Engineer: Our target is a bacterial DUF1844 domain-containing protein. The site combines a helical surface, where glutamines sit among hydrophobic side chains, with a loop bearing both charges. How does an antibody Fv cover the greasy parts while satisfying the polar ones?

The target sequence is MEHNDRNDQLFQGLVFQYQQMTMMALGKISRPEGGIQSNLEEASLYIDLLAMIEEKTRGNLSGPLHRFITQTLQDLRLNFVDETQRARAAANGSPDESDAESGDTPQG

The starting heavy and light chains are VH: EVQLQQSGAEVVRSGASVKLSCTASGFTLTSYVIHWVKQRPEKGLEWIGWINSKGKTIYVPKFQGKATMTADTSSNTAYLQLSSLTSEDTAVYYCNAQPQIFFLITEYWGQGTLVTVSA VL: DIVMTQSQKFMSTSVGDRVSITCKASQNLYGMLAWYQQKPGQSPKLMIYSEIFRYTGVPDRFTGSGSGTDFTLTISNMQSEDLADYFCQQTKLHPWTFGAGTKLELK

Analyst: All structures and binding outcomes here are computed, not measured. Numbering is sequential along each chain, and residues without a chain label are the target's. Each step is compared with the parent sequence, the best design up to that point.

Engineer: Light-chain Lys92, in CDR-L3, rests against Ile29 and shares a backbone hydrogen bond with Ser30. Is Lys92Phe an upgrade?

Analyst: No, it's a predicted sideways move and isn't kept. The pose shifts, and the ring meets Met23, Lys28 and Asn79 instead. Gains and losses probably cancel.

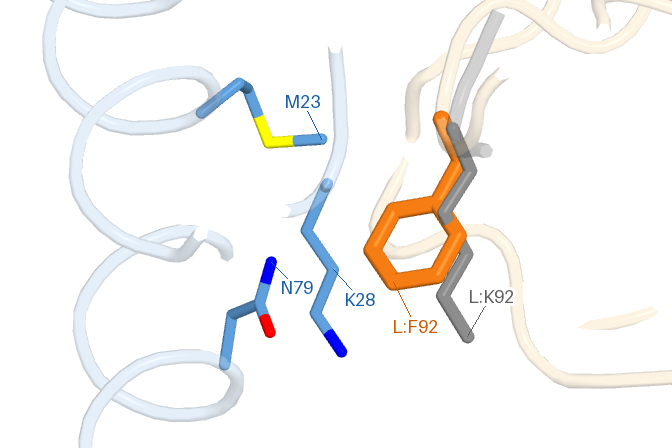
Light-chain Lys92Phe near Met23, Lys28 and Asn79, with the old binder laid onto the new pose; in close-ups the old side chain is gray, the new orange and the target blue. Throughout, dashed lines are the polar contacts of just the one model drawn; the discussion ignores those that don't recur across predictions.

Engineer: Should I expect light-chain Lys92Arg, replacing that same lysine, to change binding?

Analyst: Expect a change for the better, and it enters the parent sequence. In a shifted pose, arginine keeps both contacts and adds a hydrogen bond to the Lys28 backbone. Its longer reach and extra donors probably suit the loop's exposed carbonyls.

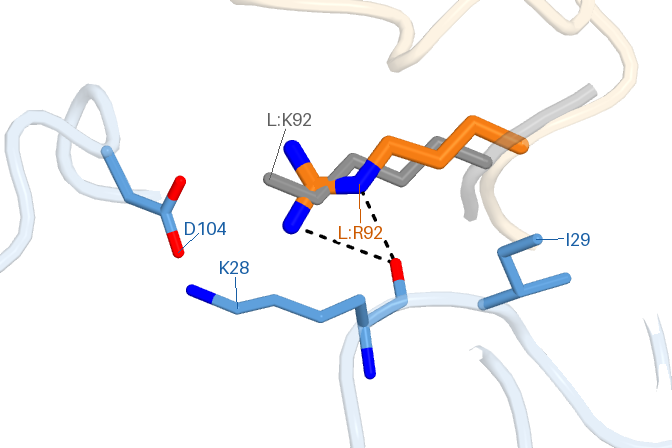
Light-chain Lys92Arg near Lys28, Ile29 and Asp104.

Engineer: Heavy-chain Trp50, in CDR-H2, lies against Pro32. How does Trp50Met look?

Analyst: Unremarkable, with predicted binding about unchanged, so tryptophan stays. The pose moves, methionine meets Glu33, and heavy-chain Phe103 leaves Leu14. It seems an even trade.

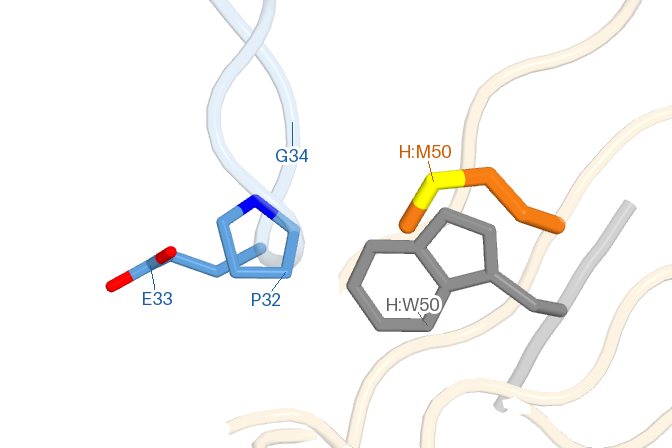
Heavy-chain Trp50Met near Pro32, Glu33 and Gly34.

Engineer: Heavy-chain Phe102, in CDR-H3, touches Gln17, while light-chain Tyr30, in CDR-L1, covers Met23 and Lys28. Is Phe102Met with Tyr30Ile an upgrade?

Analyst: No, it's a large predicted downgrade. No reliable pose emerges. Losing two broad rings may remove too much packing, but neither substitution can be blamed alone.

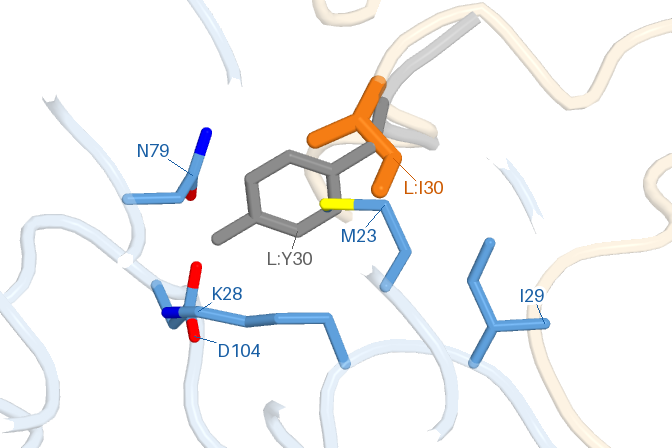
Light-chain Tyr30Ile laid onto the earlier pose, near Met23, Lys28 and Ile29.

Engineer: Light-chain Leu93 leans on Ile36. Would Leu93Lys, with heavy-chain Phe102His at the Gln17 contact, leave binding intact?

Analyst: Expect it to worsen. The histidine only grazes Gln17, and the lysine only brushes Ser30 and Ile36. Both are more polar and seem to pack less well, though their effects aren't separated.

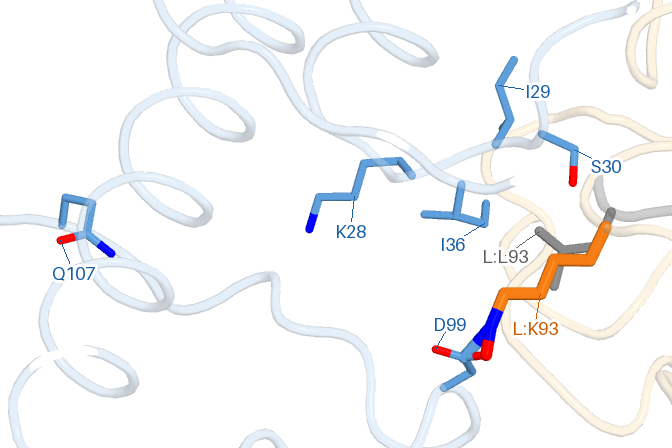
Light-chain Leu93Lys near Ser30 and Ile36.

Engineer: Heavy-chain Ile101 has no stable target contact, and light-chain Arg92 holds Lys28, Ile29 and Ser30. How does Ile101Leu with Arg92Lys look?

Analyst: Poor; predicted binding deteriorates. The leucine finds no lasting contact, lysine loses the Lys28 hydrogen bond, and heavy-chain Phe103 leaves Leu14. Given arginine's earlier gain, the reversion is the likelier cause.

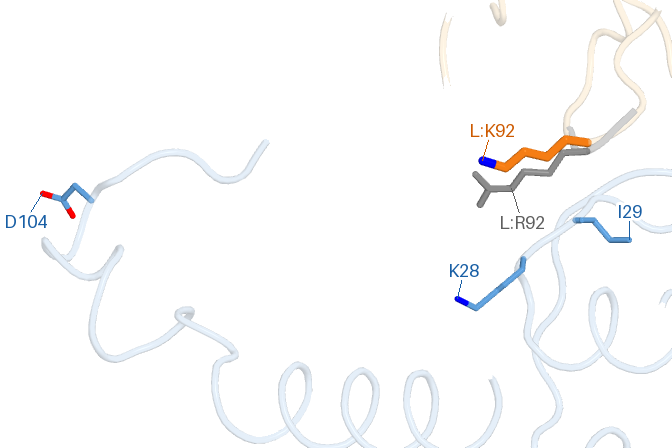
Light-chain Arg92Lys near Lys28 and Ile29.

Engineer: Heavy-chain Pro99 makes no consistent contact, and light-chain Ser50, in CDR-L2, just skims Phe16. Is Pro99Lys with Ser50Tyr an upgrade?

Analyst: Yes, a predicted upgrade, and both carry forward. The pose shifts, with tyrosine packing against Phe16 and hydrogen-bonding to Gln20, while light-chain Phe53 also reaches Phe16. A ring with a hydroxyl plausibly suits this mixed surface. The lysine has no steady contact, but replacing proline could alter CDR-H3, so the credit stays with the pair.

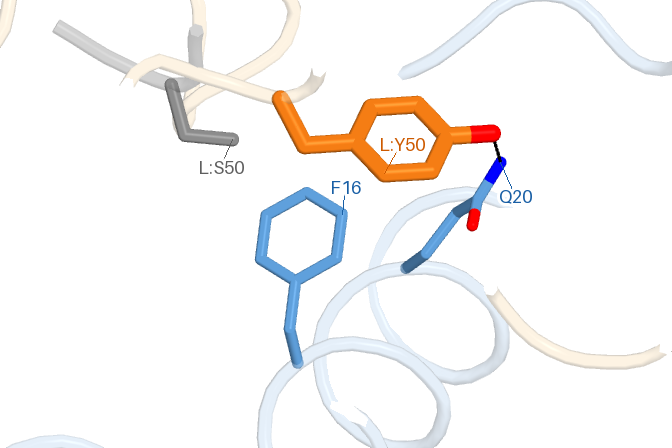
Light-chain Ser50Tyr near Phe16 and Gln20.

Engineer: Heavy-chain Trp50 now sits against Glu33. Should I expect Trp50Met to change binding in this parent sequence?

Analyst: Expect a change for the better, and it is kept. After another shift, methionine contacts Glu33 and Gly34, heavy-chain Val33 reaches Glu33, and heavy-chain Asn52 bonds to that glutamate's backbone. A slimmer side chain may let the loop settle closer. The same substitution was neutral earlier, so its value apparently depends on the surrounding pose.

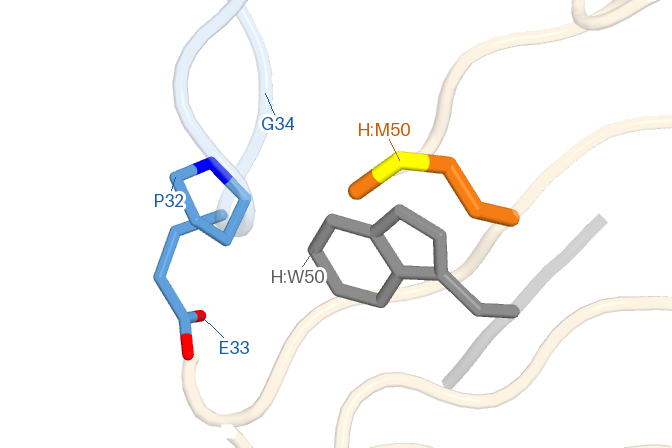
Heavy-chain Trp50Met near Pro32, Glu33 and Gly34.

Engineer: Light-chain Tyr30 covers Met23 and Lys28, and its backbone bonds to Gln19. How does Tyr30Val look?

Analyst: Poor; modelled binding weakens. Valine touches Gln19 and Met23 and forms a backbone hydrogen bond to Gln20, but it misses Lys28, and heavy-chain Gln100 loses its own bond to Gln20. Valine is probably too short to span helix and loop.

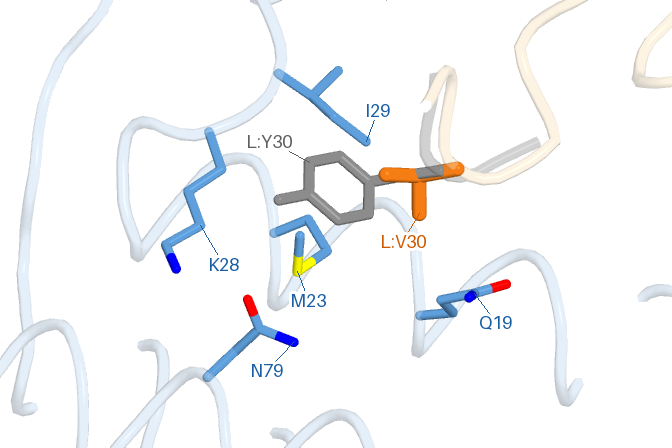
Light-chain Tyr30Val near Gln19, Met23 and Lys28.

Engineer: Light-chain Leu93 now only brushes Lys28, Ser30 and Ile36. Is Leu93His an upgrade?

Analyst: No, a predicted downgrade. Histidine bonds to the Lys28 backbone, and light-chain Tyr30 gains Ile29, so the contacts don't explain the decline. Stripping water from a polar ring may cost more than the bond returns.

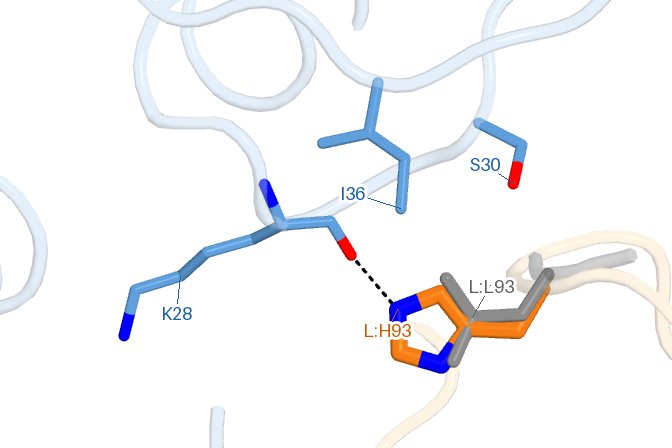
Light-chain Leu93His near Lys28, Ser30 and Ile36.

Engineer: Light-chain Arg92 still grips Lys28, Ile29 and Ser30. Would Arg92Tyr leave binding intact?

Analyst: Expect it to get much worse. Tyrosine retains the Lys28 bond and Ile29 packing but loses Ser30. The pose shifts, and heavy-chain Val33 and Met50 lose the loop. Phenylalanine was tolerated before those contacts formed, so a ring here may conflict with this particular arrangement.

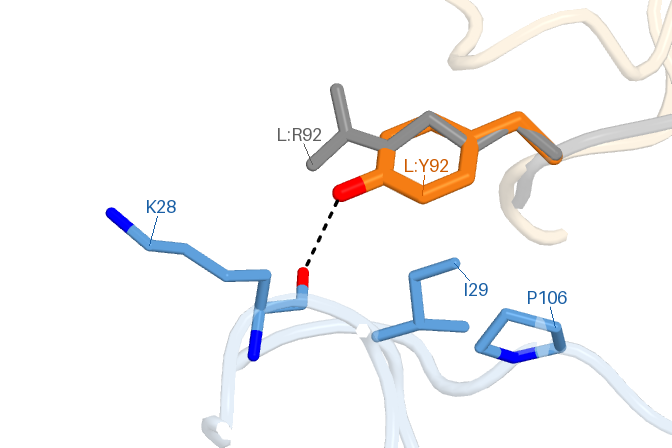
Light-chain Arg92Tyr near Lys28 and Ile29, with the old binder laid onto the new pose.

Engineer: Heavy-chain Ser53 hydrogen-bonds to Glu33 through both side chain and backbone. How does Ser53Ala look?

Analyst: Unremarkable; predicted binding holds about level, and serine stays. Alanine has no lasting contact, and heavy-chain Val33 leaves Glu33. Perhaps water replaces those bonds at little cost.

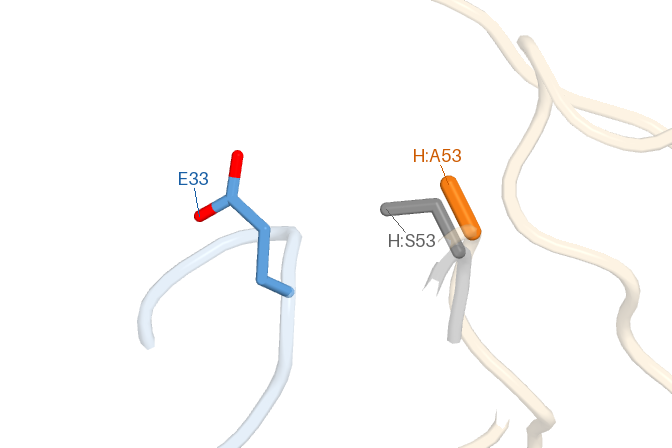
Heavy-chain Ser53Ala near Glu33.

Engineer: Back at light-chain Leu93, with its faint loop contacts, is Leu93Phe an upgrade?

Analyst: No, a predicted sideways move, so leucine remains. The ring packs against Lys28, Ile29 and Ile36, but light-chain Tyr30 loses Lys28. One ring may simply be taking over from another.

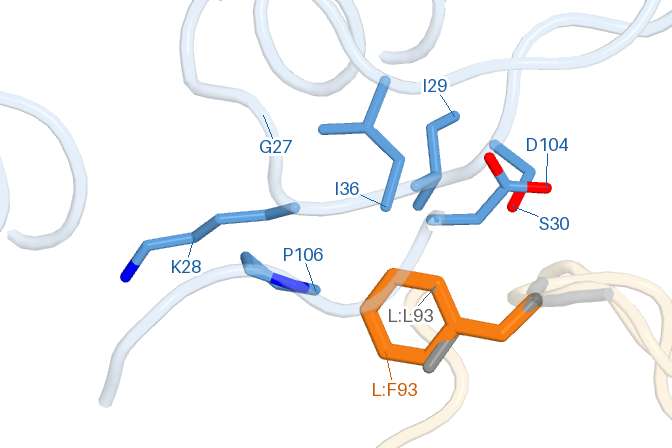
Light-chain Leu93Phe near Lys28, Ile29 and Ile36.

Engineer: Heavy-chain Ile58 touches Gly34. Should I expect Ile58Thr, together with light-chain Leu93Phe, to change binding?

Analyst: Expect it to stay intact, and neither is kept. The phenylalanine behaves as before, threonine has no stable contact, and heavy-chain Met50 loses Gly34. Since the phenylalanine alone was neutral, the Gly34 contacts probably contribute little.

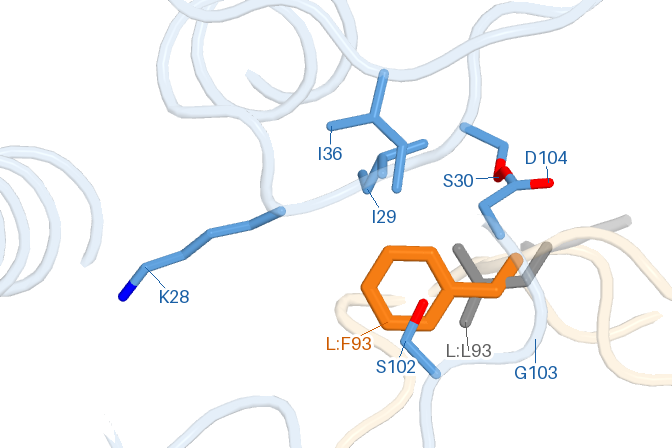
Light-chain Leu93Phe near Lys28, Ile29 and Ile36.

Engineer: Heavy-chain Phe102 now rests on Leu14 and Gln17, and light-chain Arg92 holds the loop. How does Phe102Leu with Arg92Trp look?

Analyst: Very poor; predicted binding falls sharply, with no trustworthy pose. Disturbing the helix and loop contacts together may be too much, but the shares can't be assigned.

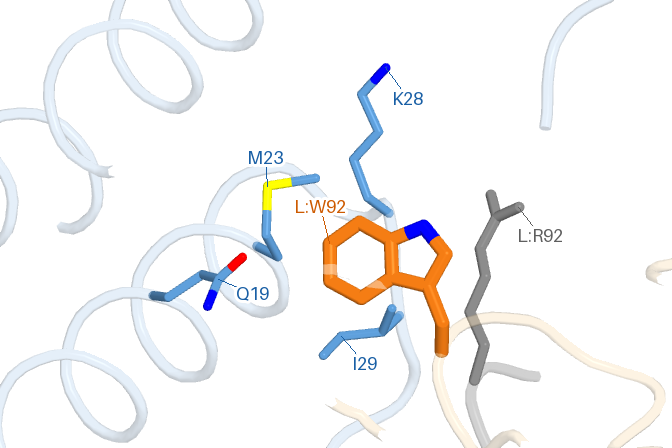
Light-chain Arg92Trp near Met23, Lys28 and Ile29.

Engineer: Is light-chain Tyr30Ser, replacing the ring over Met23 and Lys28, an upgrade?

Analyst: No, a predicted downgrade. The backbone bond to Gln19 survives, but the packing disappears. As with valine, a small side chain seems unable to cover this patch.

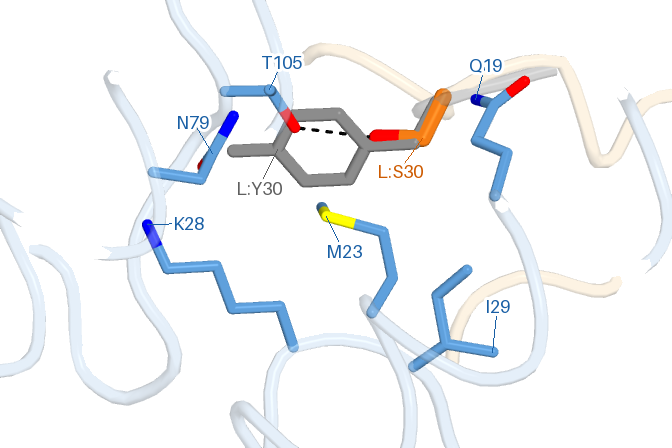
Light-chain Tyr30Ser near Gln19, Met23 and Lys28.

Engineer: Would heavy-chain Ile58Gln, at the Gly34 contact, and light-chain Arg92Trp, at Lys28 through Ser30, leave binding intact?

Analyst: Expect a large change for the worse. Glutamine finds no steady partner, and tryptophan keeps only Ile29. The pose shifts, pulling heavy-chain Val33 and Met50 off the loop. The resemblance to light-chain Arg92Tyr points toward the tryptophan, though it isn't isolated.

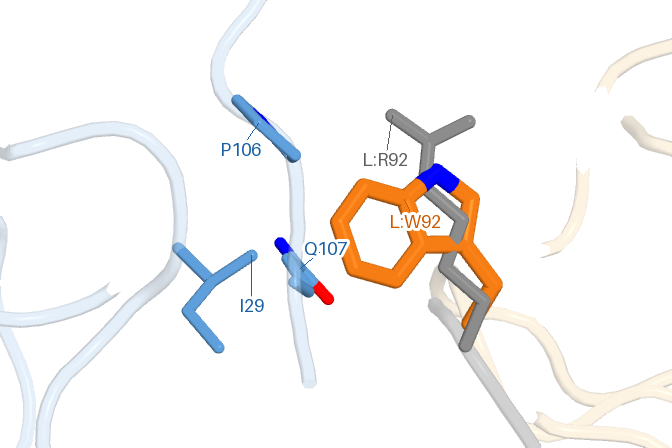
Light-chain Arg92Trp near Ile29, with the old binder laid onto the new pose.

Engineer: Which design comes out best overall?

Analyst: The one carrying heavy-chain Trp50Met and Pro99Lys with light-chain Ser50Tyr and Lys92Arg. It is predicted to bind far better than the start, with a confidently modelled interface.

Its sequence is VH: EVQLQQSGAEVVRSGASVKLSCTASGFTLTSYVIHWVKQRPEKGLEWIGMINSKGKTIYVPKFQGKATMTADTSSNTAYLQLSSLTSEDTAVYYCNAQKQIFFLITEYWGQGTLVTVSA VL: DIVMTQSQKFMSTSVGDRVSITCKASQNLYGMLAWYQQKPGQSPKLMIYYEIFRYTGVPDRFTGSGSGTDFTLTISNMQSEDLADYFCQQTRLHPWTFGAGTKLELK

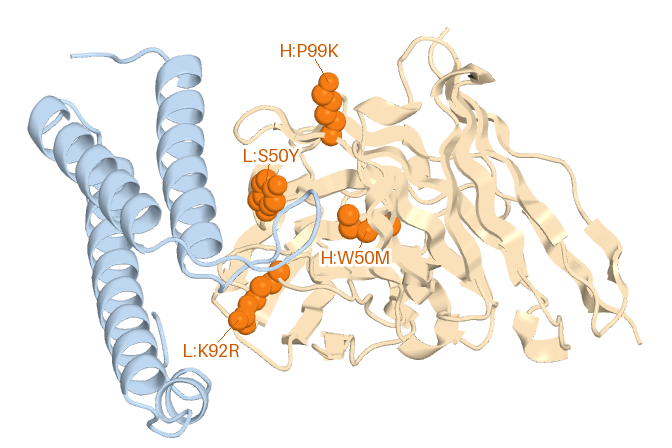
The whole final complex, with the target pale blue, the binder pale orange and side chains that differ from the start as orange spheres.

Engineer: So what does this target want from a binder?

Analyst: On the loop, the predictions favor light-chain Arg92 for hydrogen bonding around Lys28 and Ser30, and, in the final pose, the flexible heavy-chain Met50 beside Glu33. On the helical surface they favor aromatics. Light-chain Tyr30 bridges Met23 and Lys28, and light-chain Tyr50, gained alongside heavy-chain Lys99, serves Phe16 and Gln20. Heavy-chain Phe102 covers Leu14 and Gln17, although its replacements all came with a second substitution.

They disfavor small side chains at light-chain 30, polar ones at light-chain 93, and tyrosine or tryptophan in place of light-chain Arg92. Heavy-chain 53 and 58 appear to tolerate modest changes. An added hydrogen bond or contact is no guarantee of better predicted binding, so judge each substitution by what it does to the whole interface.